# Mutations at the interface of a designed minibinder

The starting design was a 66-residue minibinder for which the model found no reliable position on its target, a large polyvalent protein-associated domain-containing protein. All structures and outcomes described here are computed predictions, plausible but untested by experiment.

Target sequence: MKKWVENKELYGAVVHTLVFGHHGEDPEVIVALFRDSEGDWFTTSNVLNTYWDLLTGKEVCEHDAKMMVEEMVYDHFADEKRYYEEICEEFDNAGGE

Starting sequence: MIVEKKGDAVVLRKDPRGRANGVLFRIDGKNFALVWHKRKAYFFEIEAPEEELEEKAVEVVEEVLQ

This is the structural model for those sequences.
Amino acid sequence: MKKWVENKELYGAVVHTLVFGHHGEDPEVIVALFRDSEGDWFTTSNVLNTYWDLLTGKEVCEHDAKMMVEEMVYDHFADEKRYYEEICEEFDNAGGE
Amino acid sequence: MIVEKKGDAVVLRKDPRGRANGVLFRIDGKNFALVWHKRKAYFFEIEAPEEELEEKAVEVVEEVLQ
């Protein structure tokens, strides 16, 4: 189950983390999202390979910033899924002969 | 520990082919480390002189990864 969790332990600022709950396992932190004092949004994720990267050159609200991050995460895993599906297809011979 | 600068952030890796284990970054004049270990992220404020920040960040990452 995916959810956003606020973490207020950094410099009095709120760090938003996108967390995936796996059945029977500890939640996995996928992305950290932060808004600086100038209103710019930054991402840090060792999954997306972003390290305090500016999310956009435009000021956007918290909801929109989160939706942008979710789309980035979805695209990343959709690409990985396609890659592994292609590998599995090599083992699923076209039936028959 | 491999230390790589990317813009204003410093990325820390044990394995050059792997995902980063940590990142040192600055928010509003203060320095922080985010460390990934076993699917979790840990946040730390780093209070050290500018010339010691990278060494301190490496120490934090190594301590978490133990």

Each mutant was made from, and compared with, the working design, meaning the best sequence found up to that point.

## Leu34 to Gln

The predicted consequence of mutating Leu34 to Gln was strengthened binding. The binder now took up a defined position, with Gln34, in its fourth strand, hydrogen bonding to target Thr44 and Trp52. Leucine's side chain cannot form such bonds, so the amide may have helped to locate the binder. This mutant became the working design.

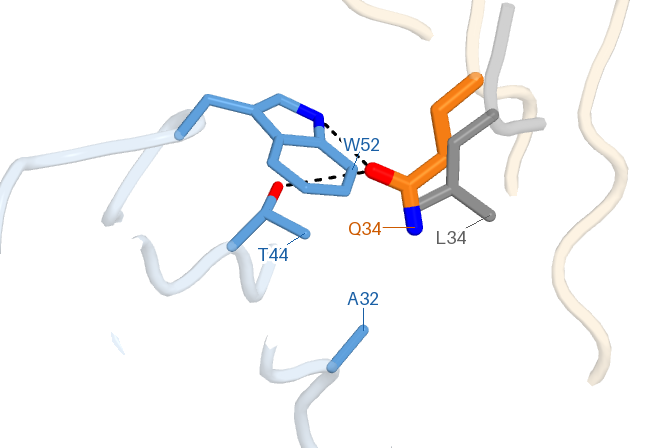
Leu34 to Gln, with the old side chain in gray, the new one in orange and target Ala32, Thr44 and Trp52 in blue. These views use one predicted model apiece and draw its polar contacts as dashes; the discussion ignores those that don't recur across predictions.

## Arg19 to Met

Given Arg19 to Met, the mutant was expected to fall short of the working design in binding. Methionine kept this loop's contact with target Asn46 but, being uncharged, lost the salt bridge to target Glu28. That loss probably contributed, although other contacts also shifted, including the bond from binder Gln34 to target Thr44, which disappeared.

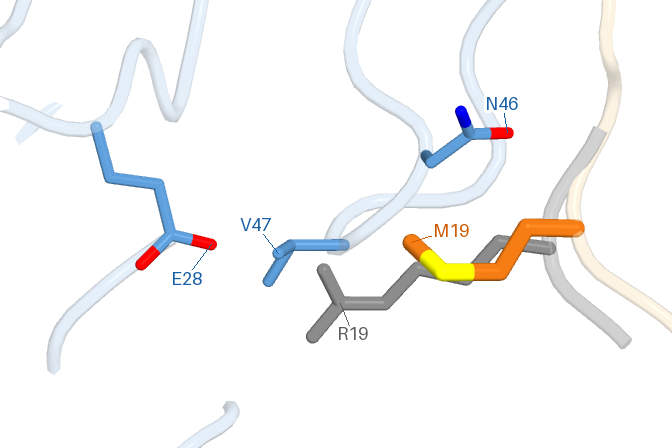
Arg19 to Met, beside target Glu28, Asn46 and Val47.

## Lys30 to Arg and Arg39 to Lys

Mutating Lys30 to Arg and Arg39 to Lys was predicted to leave the binder about as able to bind. Both exchanges conserved charge and contacts. Residue 30, in the fourth strand, still lay against target Tyr11, while loop residue 39 kept a salt bridge, a packing contact and a backbone hydrogen bond with target Glu25, Glu28 and Val29, respectively. Neither mutation was retained.

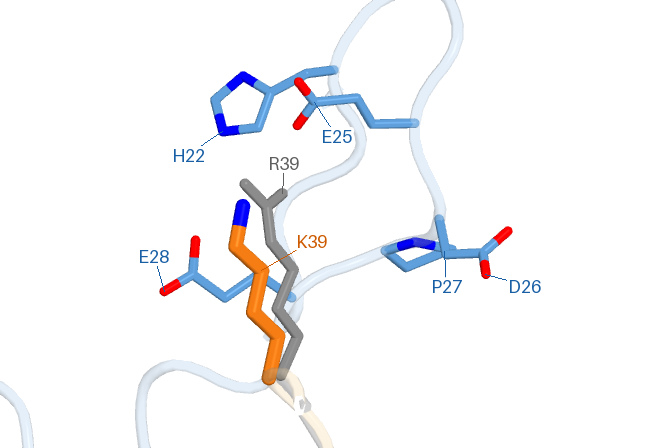
Arg39 to Lys, near target His22, Glu25 and Glu28.

## Ala20 to Leu and Asp28 to Glu

The modelled result of Ala20 to Leu with Asp28 to Glu was greatly weakened binding, and the binder could no longer be placed reliably. Of these loop residues, Ala20 had rested against target Tyr51 with its backbone bonded to target Asn46, and Asp28 had hydrogen bonded to target Ser37. A larger side chain may have fitted poorly at either site.

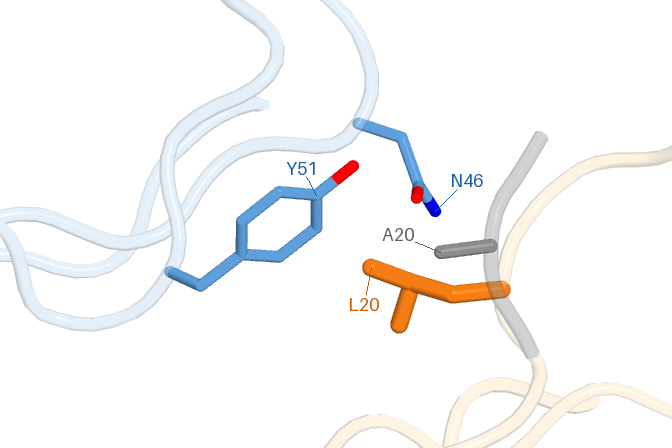
Ala20 to Leu, with target Asn46 and Tyr51.

## Phe32 to Lys and Phe43 to Ile

With Phe32 to Lys and Phe43 to Ile, the mutant was expected to bind less well than the working design. The two rings, on the fourth and fifth strands, had between them covered target Glu9, Leu10, Tyr11 and Trp52. Lys32 instead bonded to the backbone of Tyr11, and Ile43 reached only Leu10 and Tyr11. Poorer burial of this largely hydrophobic patch was a plausible cause, and both phenylalanines stayed.

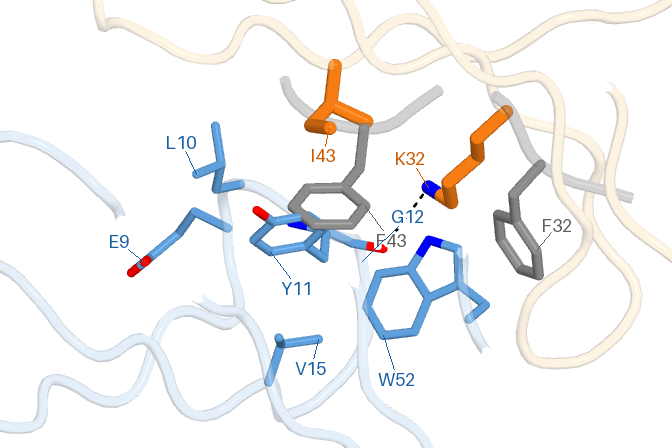
Phe32 to Lys and Phe43 to Ile, with target Glu9, Leu10, Tyr11 and Trp52.

## Glu45 to Leu

Glu45 to Leu was predicted to leave the binder far better able to bind. In the fifth strand, glutamate had only grazed target Tyr11, whereas leucine settled against it, presumably offering the ring a better nonpolar partner. Binder Ala9 also gained contact with target Tyr51, and binder Phe25 with target Phe34 and Thr44. These gains apparently outweighed losses that included the bond from Gln34 to target Trp52. The mutation was carried forward.

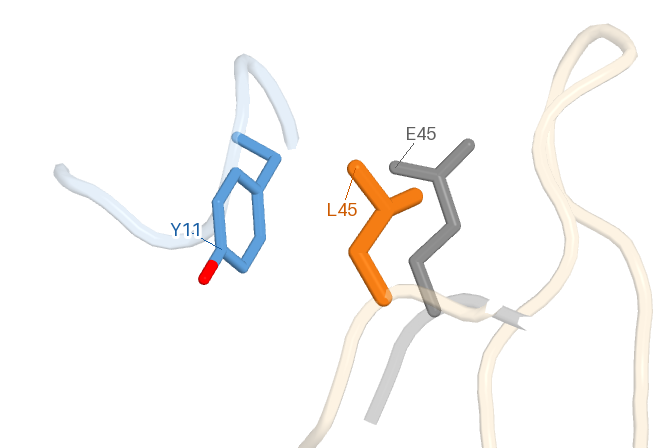
Glu45 to Leu, beside target Tyr11.

## Trp36 to Glu

The computed consequence of Trp36 to Glu was much weaker binding. From the fourth strand, tryptophan had spanned target Thr44, Ser45, Asn46 and Tyr51. Glutamate offered only a hydrogen bond to Asn46, probably a poor substitute for a broad ring, and the new contacts of binder Ala9 and Phe25 vanished too.

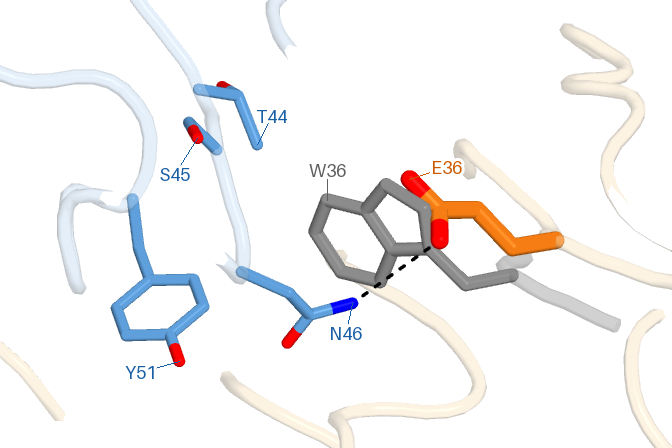
Trp36 to Glu, with target Thr44, Ser45, Asn46 and Tyr51.

## Ile27 to Lys and Arg39 to Lys

Given Ile27 to Lys and Arg39 to Lys, binding was expected to fall far below that of the working design. Lys27, in the third strand, gained a salt bridge to target Asp36 but lost touch with target Trp52. Residue 39 lost its bridge to target Glu25, and binder Ala9 and Phe25 again disengaged. Since Lys39 had been tolerated earlier, a charge beside the target's aromatic Phe34 and Trp52 seemed the likelier problem, though it was not tested alone.

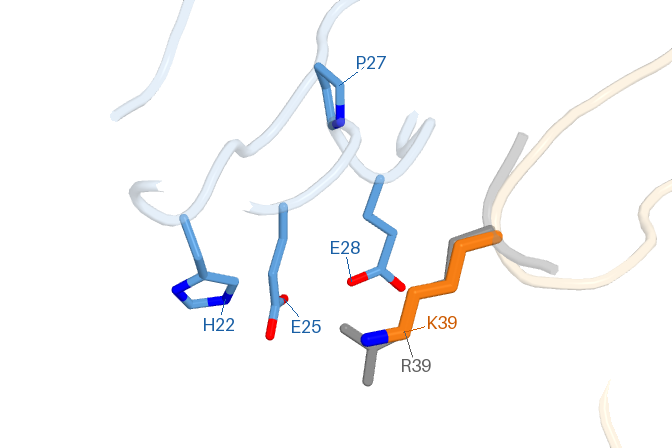
Arg39 to Lys, with target His22, Glu25, Pro27 and Glu28.

## Lys40 to Arg

Lys40 to Arg left the binder, in the model, about as able to bind. This fifth-strand residue stayed against target Asp26 and added a salt bridge to it. The bridge brought no evident benefit, perhaps because water competes for such charges, and lysine was kept.

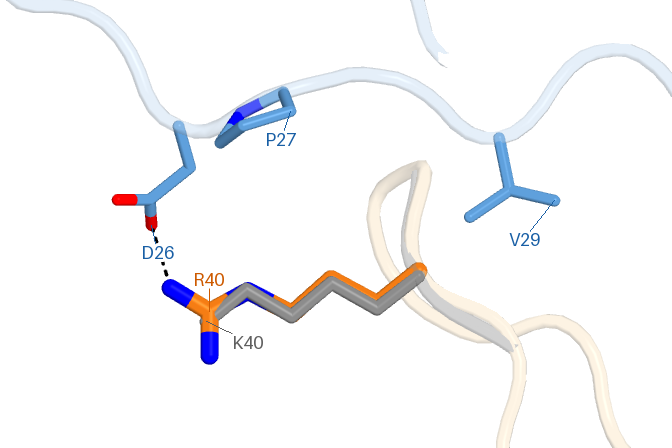
Lys40 to Arg, near target Asp26, Pro27 and Val29.

## Arg26 to Pro and Ile27 to Tyr

The predicted effect of Arg26 to Pro with Ile27 to Tyr was stronger binding. Arg26 had scarcely reached target Trp52, whereas the backbone of Pro26 hydrogen bonded to it. Tyr27 kept isoleucine's contacts with target Phe34, Asp36 and Trp52, extended to Ala13 and Arg35, and bonded to the Arg35 backbone. Either mutation, or both, may have improved the fit of the third strand, and they entered the working design together.

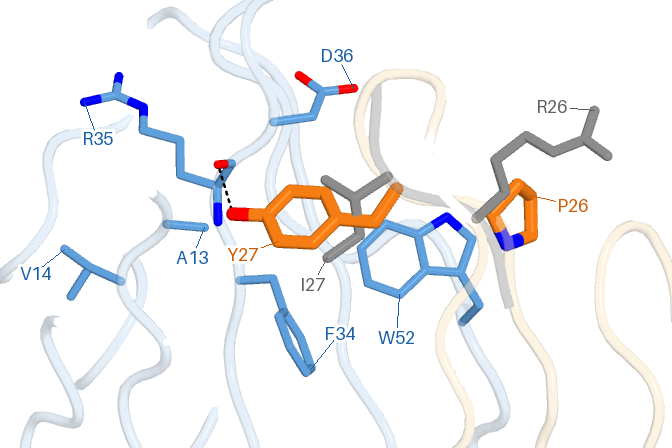
Arg26 to Pro and Ile27 to Tyr, with target Ala13, Phe34, Arg35, Asp36 and Trp52.

## Arg39 to Gly

Given Arg39 to Gly, the mutant was expected roughly to equal the working design in binding. Contact with target Glu28 went with the side chain, but the backbone hydrogen bond to target Val29 survived, suggesting that the main chain mattered more here. The mutation was not adopted.

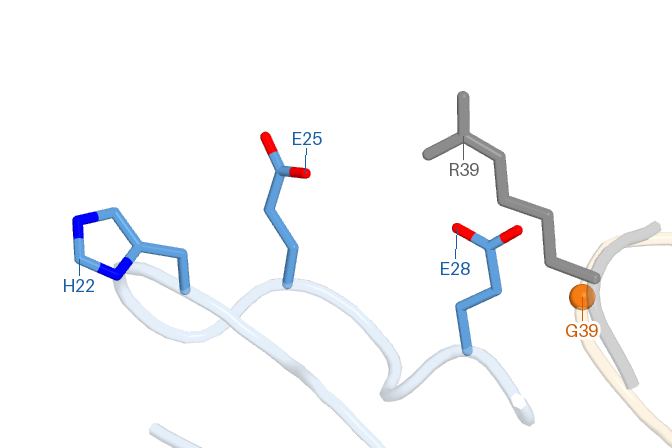
Arg39 to Gly, near target His22, Glu25 and Glu28.

## Lys30 to Arg

On its own, Lys30 to Arg was predicted to leave the binder's ability to bind much the same. Arginine preserved the hydrogen bond to the backbone of target Tyr11 and also leaned against that residue, apparently adding little. The working design was unchanged.

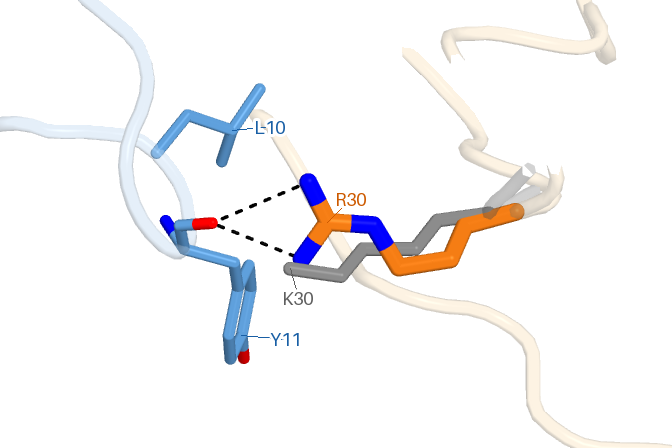
Lys30 to Arg, beside target Leu10 and Tyr11.

## Asp28 to Lys and Arg39 to Val

The modelled consequence of Asp28 to Lys with Arg39 to Val was weakened binding. Despite the like charge of nearby target Asp36, Asp28 had hydrogen bonded to both the side chain and backbone of target Ser37, whereas lysine merely brushed this region. Val39 kept arginine's contacts and added target Asp26. Losing the Ser37 bonds may have outweighed any relief of repulsion, although contacts with target Tyr51 and the salt bridge of binder Arg19 were also lost.

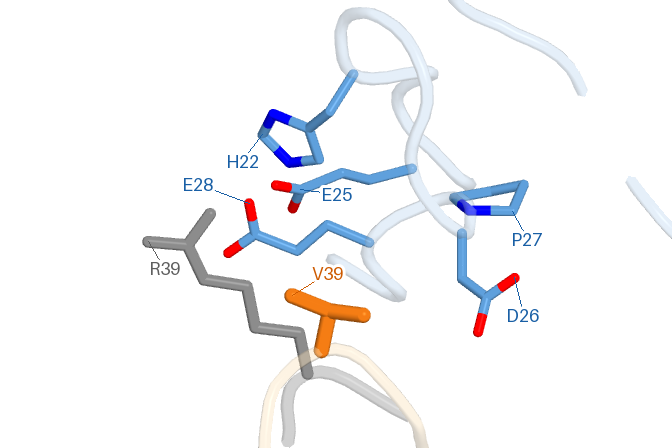
Arg39 to Val, near target Glu25, Asp26 and Glu28.

## Trp36 to Gln and Arg39 to His

With Trp36 to Gln and Arg39 to His, the mutant was expected to fall far short of the working design in binding. No dependable bound arrangement emerged. Position 39 had tolerated even glycine, so removing the tryptophan from the target surface around Thr44 and Tyr51 was the more probable cause, though the pair was not separated.

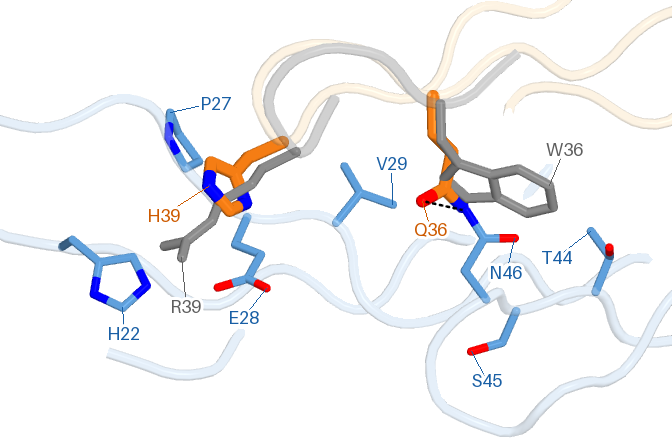
Trp36 to Gln and Arg39 to His, with target Glu28, Val29, Thr44 and Asn46.

## Phe25 to Asn

Phe25 to Asn was predicted to leave the binder far less able to bind, and its position on the target became uncertain. The third-strand ring had nestled against target Phe34, Thr44 and Trp52, a largely aromatic surface that a small polar amide probably could not cover.

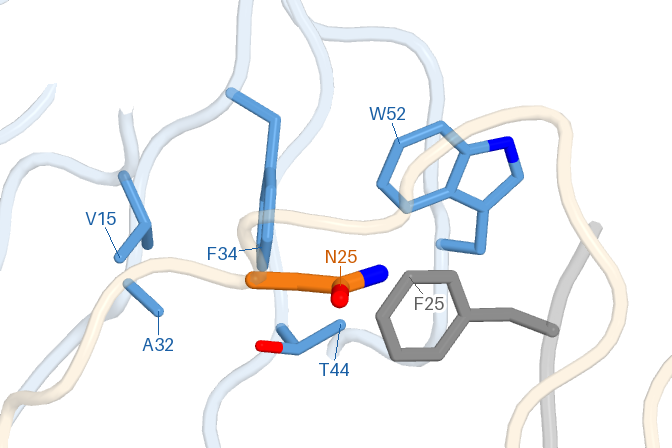
Phe25 to Asn, with the mutant superimposed on the earlier design's pose, near target Phe34, Thr44 and Trp52.

## Tyr27 to Phe

The computed result of Tyr27 to Phe was essentially preserved binding. Removing the hydroxyl eliminated the hydrogen bond to the backbone of target Arg35, but the ring kept all its neighbors. The hydroxyl therefore appeared dispensable, although tyrosine remained in the working design.

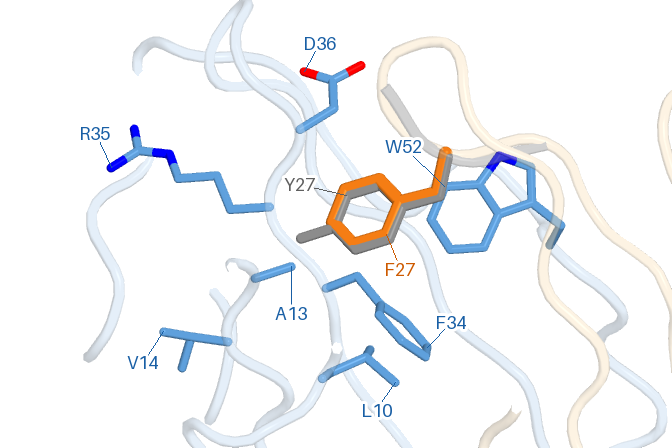
Tyr27 to Phe, with target Ala13, Phe34, Arg35, Asp36 and Trp52.

## Arg39 to Gln

Given Arg39 to Gln, the mutant was expected to bind about as well as the working design. Glutamine maintained the contact with target Glu28 and the backbone bond to target Val29, again suggesting that no positive charge was needed here. It was not carried forward.

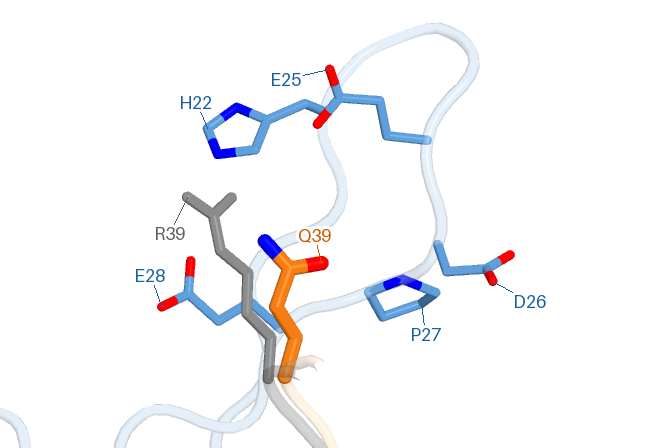
Arg39 to Gln, near target His22, Glu25 and Glu28.

## Phe43 to Tyr

Phe43 to Tyr was predicted to leave the binder similarly able to bind. The ring stayed against target Leu10 and Phe34, exchanging target Val15 and Ala32 for Glu9. Other contacts shifted, and binder Pro26 lost its bond to target Trp52, but the contacts alone did not explain why these changes balanced. Phenylalanine was retained.

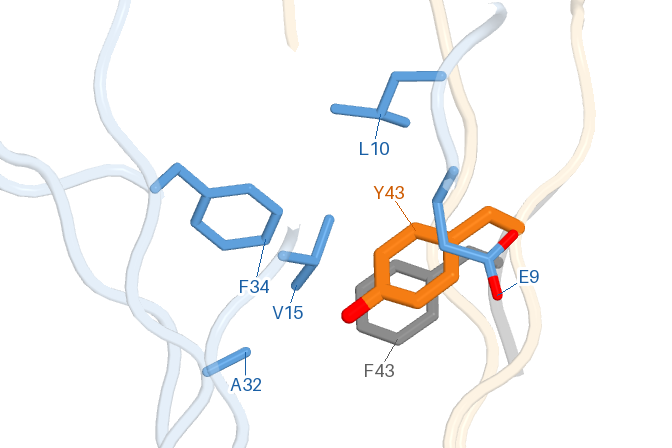
Phe43 to Tyr, with target Glu9, Leu10, Val15, Ala32 and Phe34.

## The resulting design and the target's preferences

The best design combined Leu34 to Gln, Glu45 to Leu, Arg26 to Pro and Ile27 to Tyr. It was predicted to bind far better than the starting design, with a confidently modelled interface.

Final sequence: MIVEKKGDAVVLRKDPRGRANGVLFPYDGKNFAQVWHKRKAYFFLIEAPEEELEEKAVEVVEEVLQ

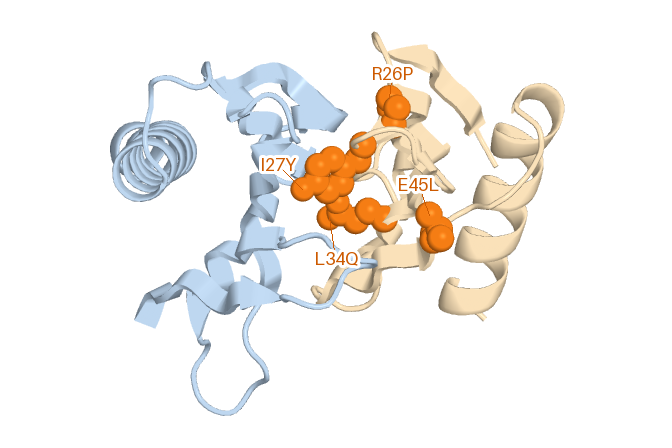
The final complex, with the target in pale blue, the binder in pale orange and side chains that differ from the start as orange spheres.

The predictions favored a binder that covered the target's aromatic surface with large hydrophobic side chains. Binder Phe25, against target Phe34 and Trp52, and binder Trp36, spanning target Thr44 to Asn46 and Tyr51, were the clearest anchors, while leucine at binder position 45 suited target Tyr11 far better than glutamate. Rings at binder positions 27, 32 and 43 also appeared useful, though that evidence, like the case for Pro26, came from paired mutations. Phenylalanine and tyrosine served about equally at 27 and 43.

Among polar contacts, the predictions favored binder Gln34 at target Thr44, binder Arg19 at target Glu28 and, less certainly, binder Asp28 at target Ser37. Binder position 39 seemed to act through its backbone and accepted varied side chains, while 30 and 40 took lysine or arginine. The changes to avoid were polar or charged replacements of the hydrophobic anchors, even when they offered a new hydrogen bond or salt bridge, and the joint enlargement of binder Ala20 and Asp28.